Student: The target is an ArsR family transcriptional regulator from Streptomyces: MAKLRERKNYRRAVLRSLYGAVEHNRTEVSGTALRSELGLPDEDLSAACVYLADEGLISVEWTSHRTPAAVSLTHEGIRLMEEQEEREDRATADRARPND
The starting design is a 94-residue minibinder: SSEELRREIEEAYEALGRLIERAGRRERFRELAERLAANLERARREGTANALLILAILIQYFVEEAEERDPELAREFRRVAERLRRLARRLRRQ

Here is the predicted structure of the unmutated complex.
């Protein structure tokens, strides 16, 4: 079973993959594509998607086996990712300076 | 320049590849290193800023697994992840 910290990173990876699709004008990503891209065990991918859907960040169509068939970002998910990119841009600029 | 950025990205991929090889020599990290190597190859083929950012996130798996057992190796992976994020931001601005 994945540790709590690993589950957080799984969720971030799912969001990043979906945000990339939005940037290329794709409305959703298949569960097969997500699984292939991220290399996650099915249980961990499904758990990440349940969590993100419960938070209103993604929309999921499920297979009969409770794995994601199709996944997309909601408007709130897009907003979250835009905010994260802004924070990362500031942090990267700060780290470019000499120093710790 | 666009050519300089491509060189810097390739250098980051090479640095990551060396770290993955070092990690893969340890039985404990072999499976994670193999998955990370596959992700590196995917990022090289795609060549997009998004692929670099996904790679940086997946490196974080390794950092968290290695932190207790080999904090120096974890630190080296973290530095490459930060470098990849910076390069991805520069690539998006072009």
């Amino acid at each position: 079973m994945a540790k709590l910290r690993e589950r957080k990173n799984y969720r971030r990876a799912v969001l990043r993959s979906l945000y990339g699709a939005v940037e290329h004008n794709r409305t959703e990503v298949s569960g097969t594509a997500l699984r292939s891209e991220l290399g996650l065990p099915d249980e961990d991918l499904s758990a990440a998607c349940v969590y993100l859907a419960d938070e209103g960040l993604i929309s999921v169509e499920w297979t009969s086996h409770r794995t994601p068939a199709a996944v997309s970002l909601t408007h709130e998910g897009i907003r979250l990712m835009e905010e994260q990119e802004e924070r990362e841009d500031r942090a990267t600029a700060d780290r470019a300076r000499p120093n710790d | 320049s666009s050519e300089e950025l491509r060189r810097e990205i390739e250098e980051a991929y090479e640095a990551l590849g060396r770290l993955i090889e070092r990690a893969g020599r340890r039985e404990r990290f072999r499976e994670l290193a193999e998955r990370l190597a596959a992700n590196l190859e995917r990022a090289r083929r795609e060549g997009t800023a998004n692929a670099l950012l996904i790679l940086a996130i997946l490196i974080q798996y390794f950092v968290e697994e290695a932190e207790e057992r080999d904090p120096e190796l974890a630190r080296e992976f973290r530095r490459v992840a930060e470098r990849l994020r910076r390069l991805a931001r520069r690539l998006r601005r072009q």
Where do they meet?

Tutor: Binder helix 3 lies along the target helix spanning R5 to G20. Binder helix 2 sits by target S36 to P41, and helix 4 reaches target E85 and E88. None of these binders has been made or tested; structures and binding effects alike are predictions.

Student: Is binding lower or higher after the binder replacements E64M and E82V?

Tutor: Lower, in the prediction. Binder E64 on helix 3 rests against target R5 and hydrogen-bonds to target N9, while E82 on helix 4 has no stable partner. Losing that polar contact is a plausible cause, but the replacements come together and the mutant cannot be placed reliably. The start remains our working design.

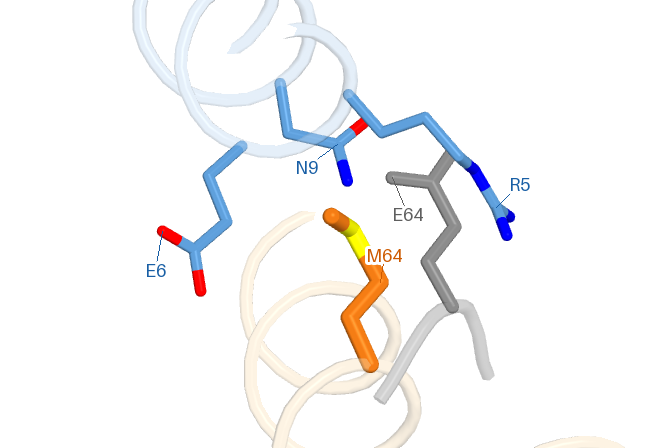
E64M beside target R5, E6 and N9, with the old side chain gray, the new one orange and target residues blue. Throughout, dashed lines are the polar contacts of just the one model drawn; the text goes by what most predictions agree on, which may be fewer bonds.

Student: What do N39Q and Y61V do to the interaction?

Tutor: They tighten it greatly in the model. On helix 3, Y61 contacts target Y10, whereas valine meets both target N9 and Y10. Position 39 on helix 2 only brushes the target either way. Binder I54 also gains target E37 and L38, so removing the bulky ring may let the helix settle better, though neither replacement is isolated. Both enter the working design.

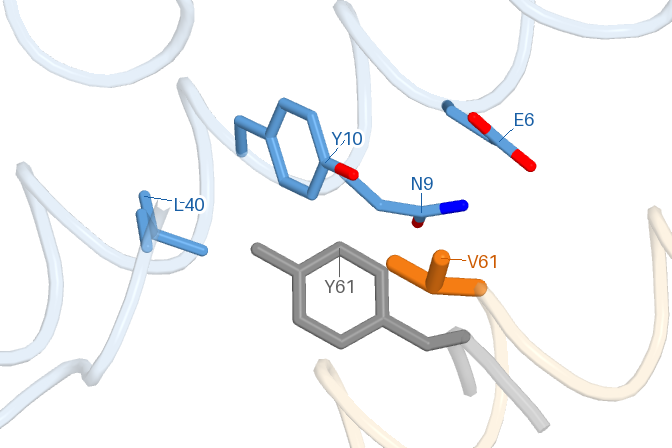
Y61V with target E6, N9, Y10 and L40.

Student: Are E65P and R93D harmful or helpful to the complex?

Tutor: Very harmful, by prediction. Proline removes a negative charge beside target E6 but hardly contacts it, and position 93 has no lasting contact before or after. Binder Q60 and E64 lose contacts with target N9, perhaps because proline, lacking a backbone NH, distorts helix 3. Neither is kept.

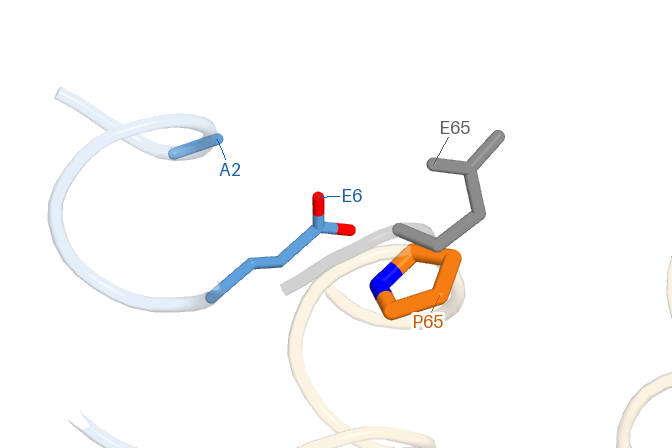
E65P with target A2 and E6.

Student: Should R35L with R93K be considered a gain-of-binding mutant?

Tutor: No, predicted binding is about the same. Position 35 on helix 2 trades target P41 for G39, and position 93 stays uninvolved. Binder Q39 gains backbone hydrogen bonds and E65 pairs with target K3, while binder R42 loses its bond to target S36. These shifts may offset one another. The working design stands.

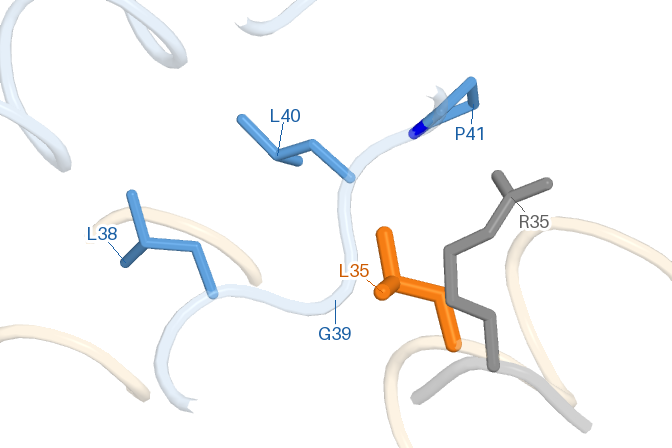
R35L with target L38, G39, L40 and P41.

Student: Is binding lower or higher after E65R?

Tutor: Higher, as modelled. The binder's glutamate sits near target E6, negative against negative. Arginine lies against that residue and forms a salt bridge, apparently turning repulsion into attraction. E65R joins the working design.

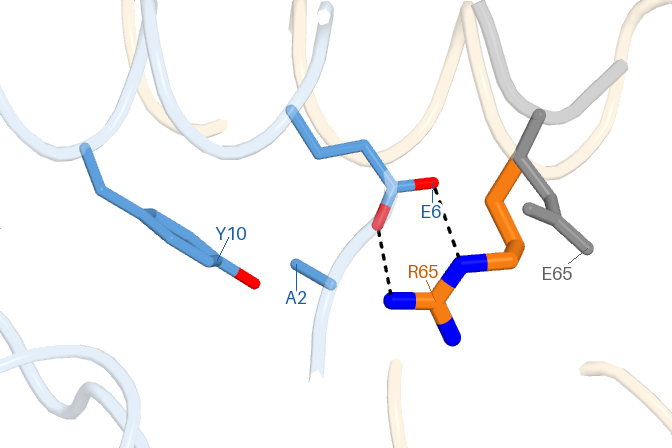
E65R with target A2, E6 and Y10.

Student: Say what R35L and R65N do to the interaction.

Tutor: They are predicted to loosen it. Binder L35 again takes target G39 in place of P41, and neutral N65 offers target E6 a hydrogen bond instead of a salt bridge. Since R35L is tolerated in the earlier pair, the lost charge at 65 is the likelier cause. Both are dropped.

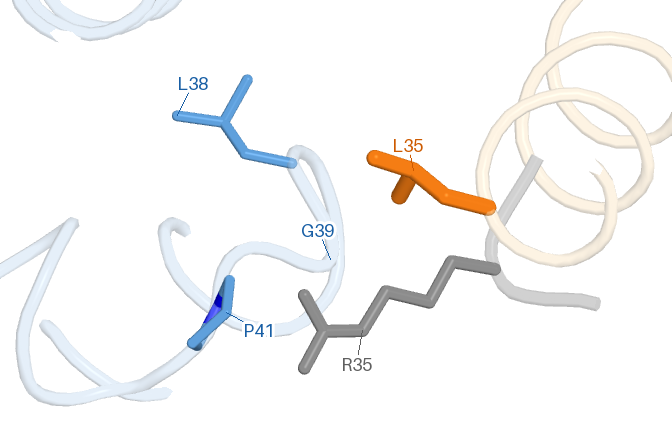
R35L with target L38, G39 and P41.

Student: Are Q39Y and N50E harmful or helpful?

Tutor: Strongly harmful to the modelled complex. N50 on helix 3 nestles against target R16 and hydrogen-bonds to its backbone. Glutamate instead lies on target G20, near the like charge of target E23. Binder position 39 moves from target L38 to a hydrogen bond with E37, while binder I54 loses target E37 and I57 loses target R16. The lost backbone bond and new repulsion could explain it, but tyrosine may contribute. Neither is retained.

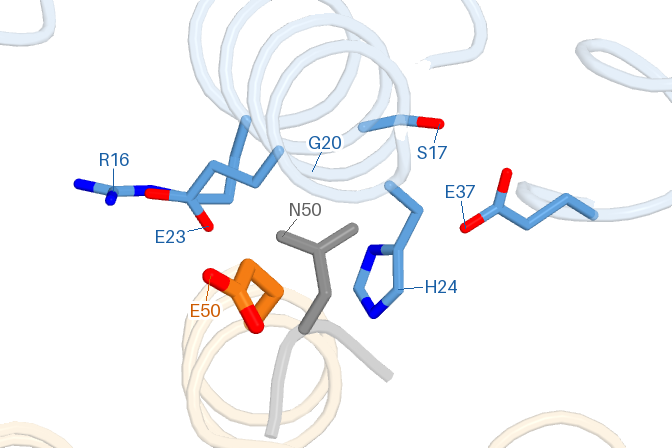
N50E with target R16, G20 and E23.

Student: Does Q60N count as a gain-of-binding mutant?

Tutor: No, the computed effect is neutral. Q60 on helix 3 leans on target N9, which the shorter asparagine scarcely reaches, so that contact seems to matter little. The working design is unchanged.

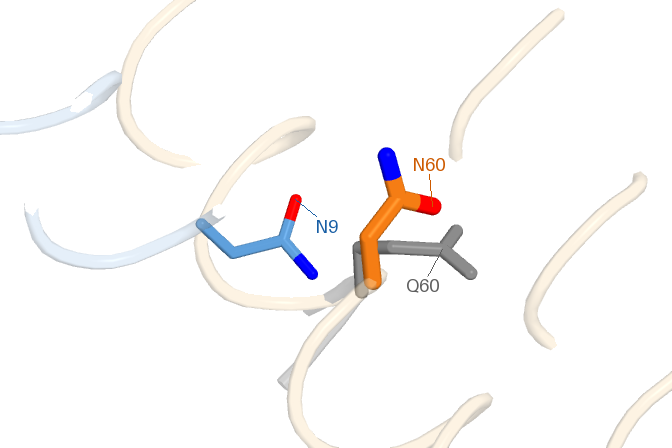
Q60N with target N9.

Student: Is binding lower or higher after E46R and E64T?

Tutor: Neither; it is predicted to be essentially the same. On helix 2, R46 turns a like-charge encounter with target E37 into a salt bridge. Binder T64 touches target R5 and E6 but gives up glutamate's salt bridge to R5 and hydrogen bonds to E6 and N9. Binder E67 pairs with target R5 instead, so gains may balance losses. Neither replacement is adopted.

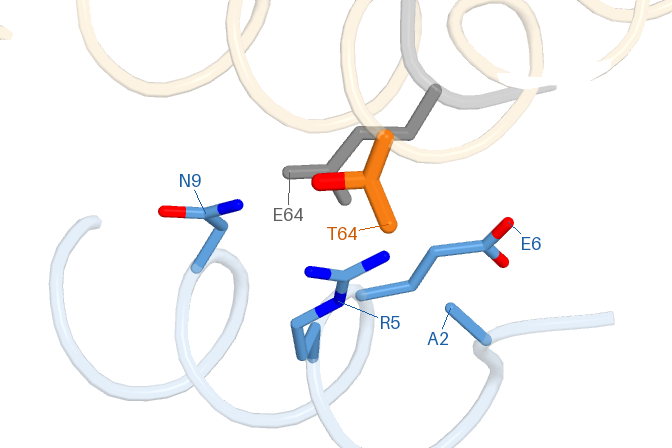
E64T with target A2, R5, E6 and N9.

Student: What do Q39K and L58F do to the interaction?

Tutor: Nothing notable; it holds in the model. On helix 3, L58 only grazes the target, while phenylalanine fits against target Y10, A13, L38 and L40. Lysine keeps contact with target L38 and bonds to its backbone. However, binder R35, I57 and Q60 lose contacts, so filling one space may cost fit elsewhere. The working design stays.

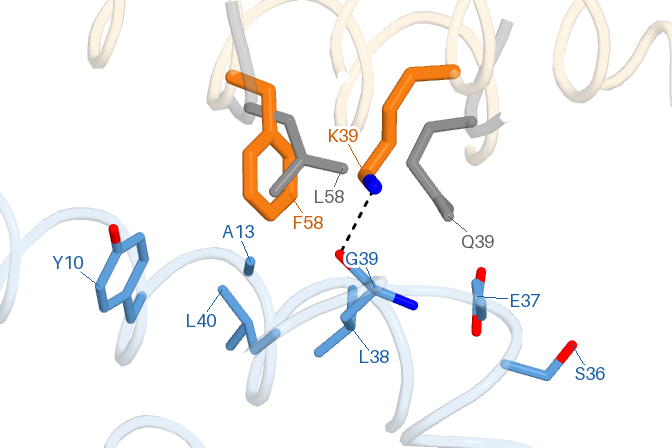
L58F and Q39K with target Y10, A13 and S36 through L40.

Student: Is E46A harmful or helpful?

Tutor: Neither; the prediction is roughly neutral. Alanine removes the negative charge near target E37 and makes no persistent contact itself. That repulsion seems mild, perhaps because water screens it. E46 stays in the binder.

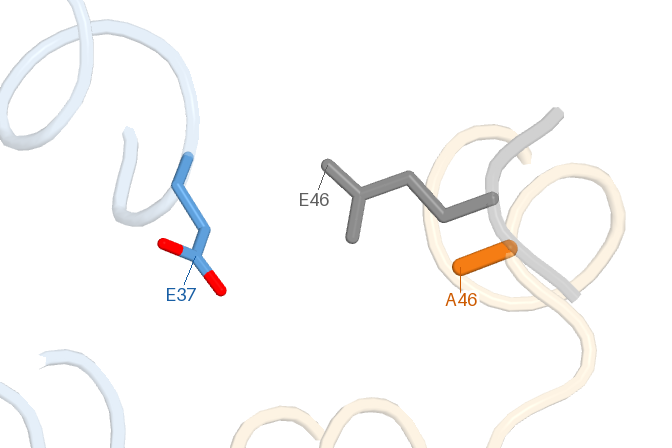
E46A with target E37.

Student: Should N50Y be considered a gain-of-binding mutant?

Tutor: No, it is expected to lose a great deal of binding. Binder N50 holds the backbone of target R16, and a large ring probably cannot reproduce that close polar fit. The mutant's placement is too uncertain to describe new contacts, and it is set aside.

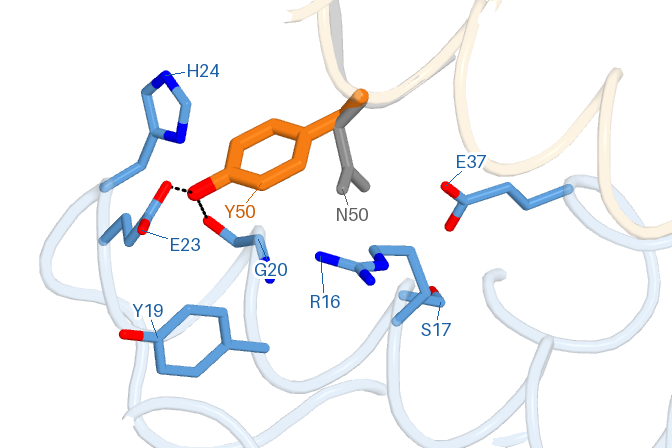
N50Y with target R16, S17, Y19, G20 and E23.

Student: Is binding lower or higher after R89P?

Tutor: Neither, according to the model. R89 on helix 4 forms a salt bridge with target E88 and a hydrogen bond with target T92. Proline merely rests against both, but binder R92 picks up a bridge to target E88, which may compensate. The working design keeps arginine.

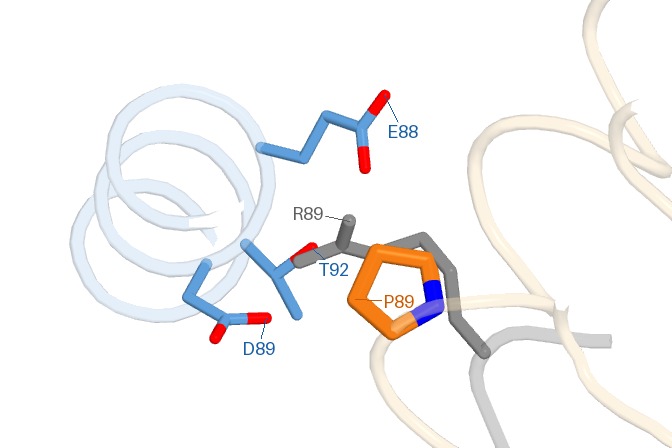
R89P with target E88, D89 and T92.

Student: Say what Q39D and R89H do to the interaction.

Tutor: They loosen it, in the prediction. Aspartate nearly loses glutamine's contact with target L38, and binder I54 loses target E37. Histidine gives up the bridge to target E88 and hydrogen-bonds to target D89. As even proline is tolerated at binder 89, suspicion falls on a short acid near target E37, though the pair leaves that unproven. Neither is kept.

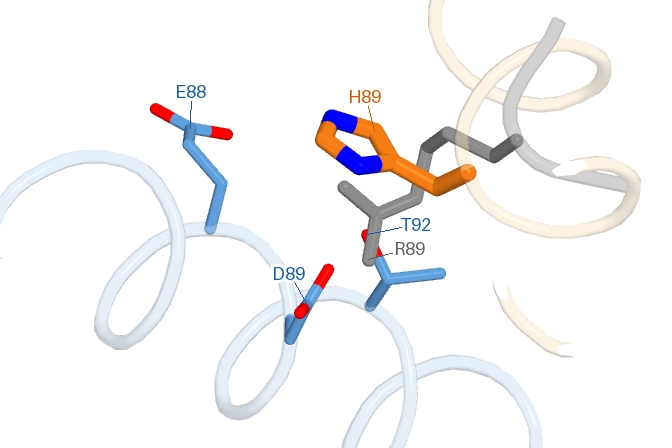
R89H with target E88, D89 and T92.

Student: Are I54S and E64V harmful or helpful?

Tutor: Severely harmful, as computed. Binder I54 spans target R16, S17, E37 and L38, while binder E64 makes polar contacts with target R5, E6 and N9. Serine removes hydrophobic bulk and valine removes charge. With no dependable structure for the mutant, their shares are unknown. Both are discarded.

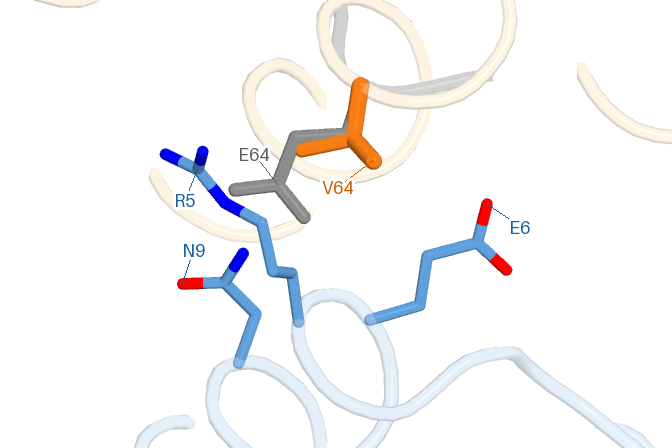
E64V laid onto the earlier design's pose, with target R5, E6 and N9.

Student: Is R42K a gain-of-binding mutant?

Tutor: No, predicted binding holds level. Like arginine, lysine on helix 2 contacts target E37 and hydrogen-bonds to target S36, here through the backbone. One long, positive side chain seems to stand in for the other. The working design is unchanged.

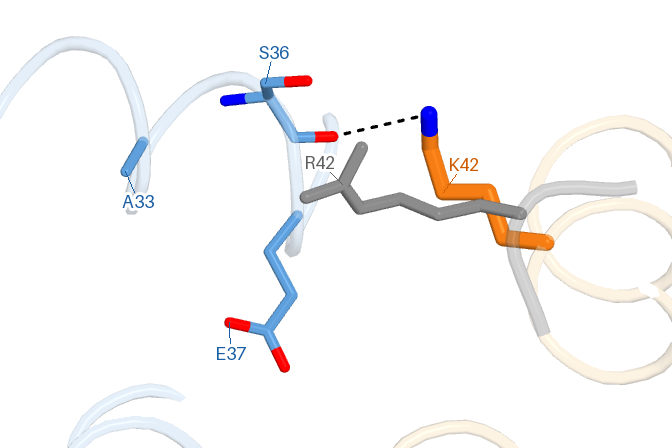
R42K with target A33, S36 and E37.

Student: Is binding lower or higher after N50Y and E64D?

Tutor: Much lower, by prediction. The asparagine that bonds to target R16 is gone again, and aspartate has less reach than the glutamate that pairs with target R5. No trustworthy arrangement emerges. N50Y alone already causes a large predicted loss, so this says little about E64D. Neither is carried forward.

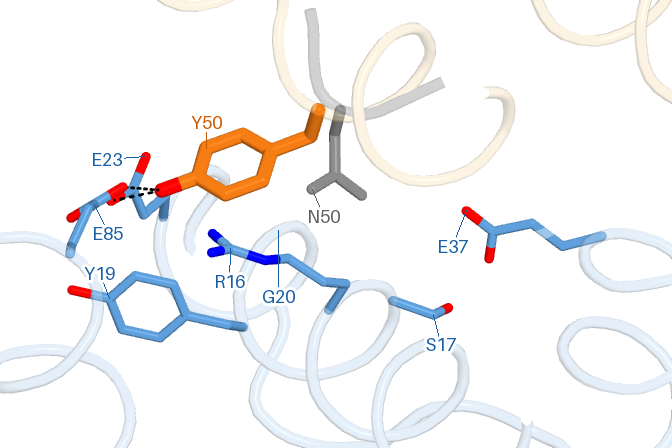
N50Y with target R16, S17, G20, E37 and E85.

Student: What do R42N and Q60M do to the interaction?

Tutor: They tighten the modelled interaction. Asparagine gives up arginine's packing against target S36 and E37 but bonds to the S36 backbone. Methionine only skims target N9, where glutamine makes fuller contact. Binder Q39 gains hydrogen bonds to the backbone of target L38 and G39, and binder E46 no longer sits close to target E37. Helix 2 may be better seated, but neither replacement can take sole credit. Both enter the working design.

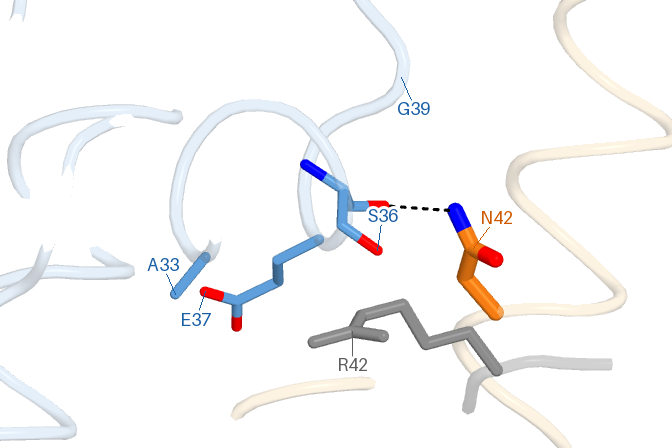
R42N with target A33, S36, E37 and G39.

Student: Are V61L and R65E harmful or helpful?

Tutor: Very harmful, in the prediction. Leucine adds target N9 to valine's contacts with target E6 and Y10, but glutamate replaces the salt bridge to E6 with a like charge. Binder E64 also ends up near that acid, and binder Q39 loses its backbone bonds. Repulsion fits the earlier results at 65, though leucine's bulk may contribute. The working design stands.

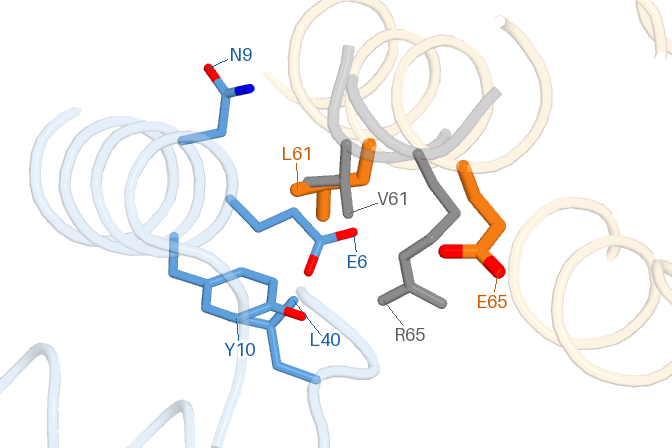
V61L and R65E with target E6, N9, Y10 and L40.

Student: Which design comes out best overall?

Tutor: The one carrying N39Q, R42N, Q60M, Y61V and E65R. It has a confidently modelled interface and is predicted to bind far better than the start. Its sequence is: SSEELRREIEEAYEALGRLIERAGRRERFRELAERLAAQLENARREGTANALLILAILIMVFVERAEERDPELAREFRRVAERLRRLARRLRRQ

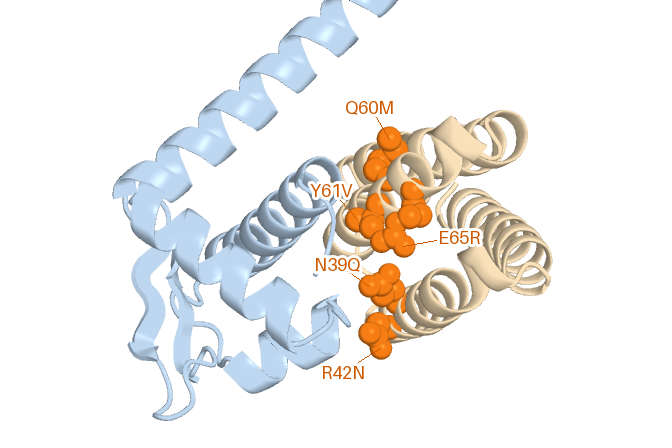
The whole final complex, with the target pale blue, the binder pale orange and side chains that differ from the start as orange spheres.

Student: So what does this target want from a binder?

Tutor: The predictions favor a hydrophobic face on helix 3, with binder L53, I54 and I57 gathered around target R16 and I54 also reaching target E37 and L38. Polar residues flank it: a compact N50 for the backbone of target R16, E64 for target R5, and a positive residue at 65 for target E6, the clearest single improvement.

On evidence from paired replacements, they also favor a small hydrophobic residue at binder 61 and neutral amides at 39 and 42, which bond to the target backbone between S36 and G39. On helix 4, binder R89 and R92 meet target acids, though 89 tolerates change, as do 46 and 60.

The predictions disfavor tyrosine at binder 50 and an acid at 65. Mutants carrying an acid at 39 or 50, proline at 65, serine at 54 or a hydrophobic residue at 64 also fare poorly, although each includes another replacement. Extra contacts alone, as with phenylalanine at 58, do not assure better predicted binding.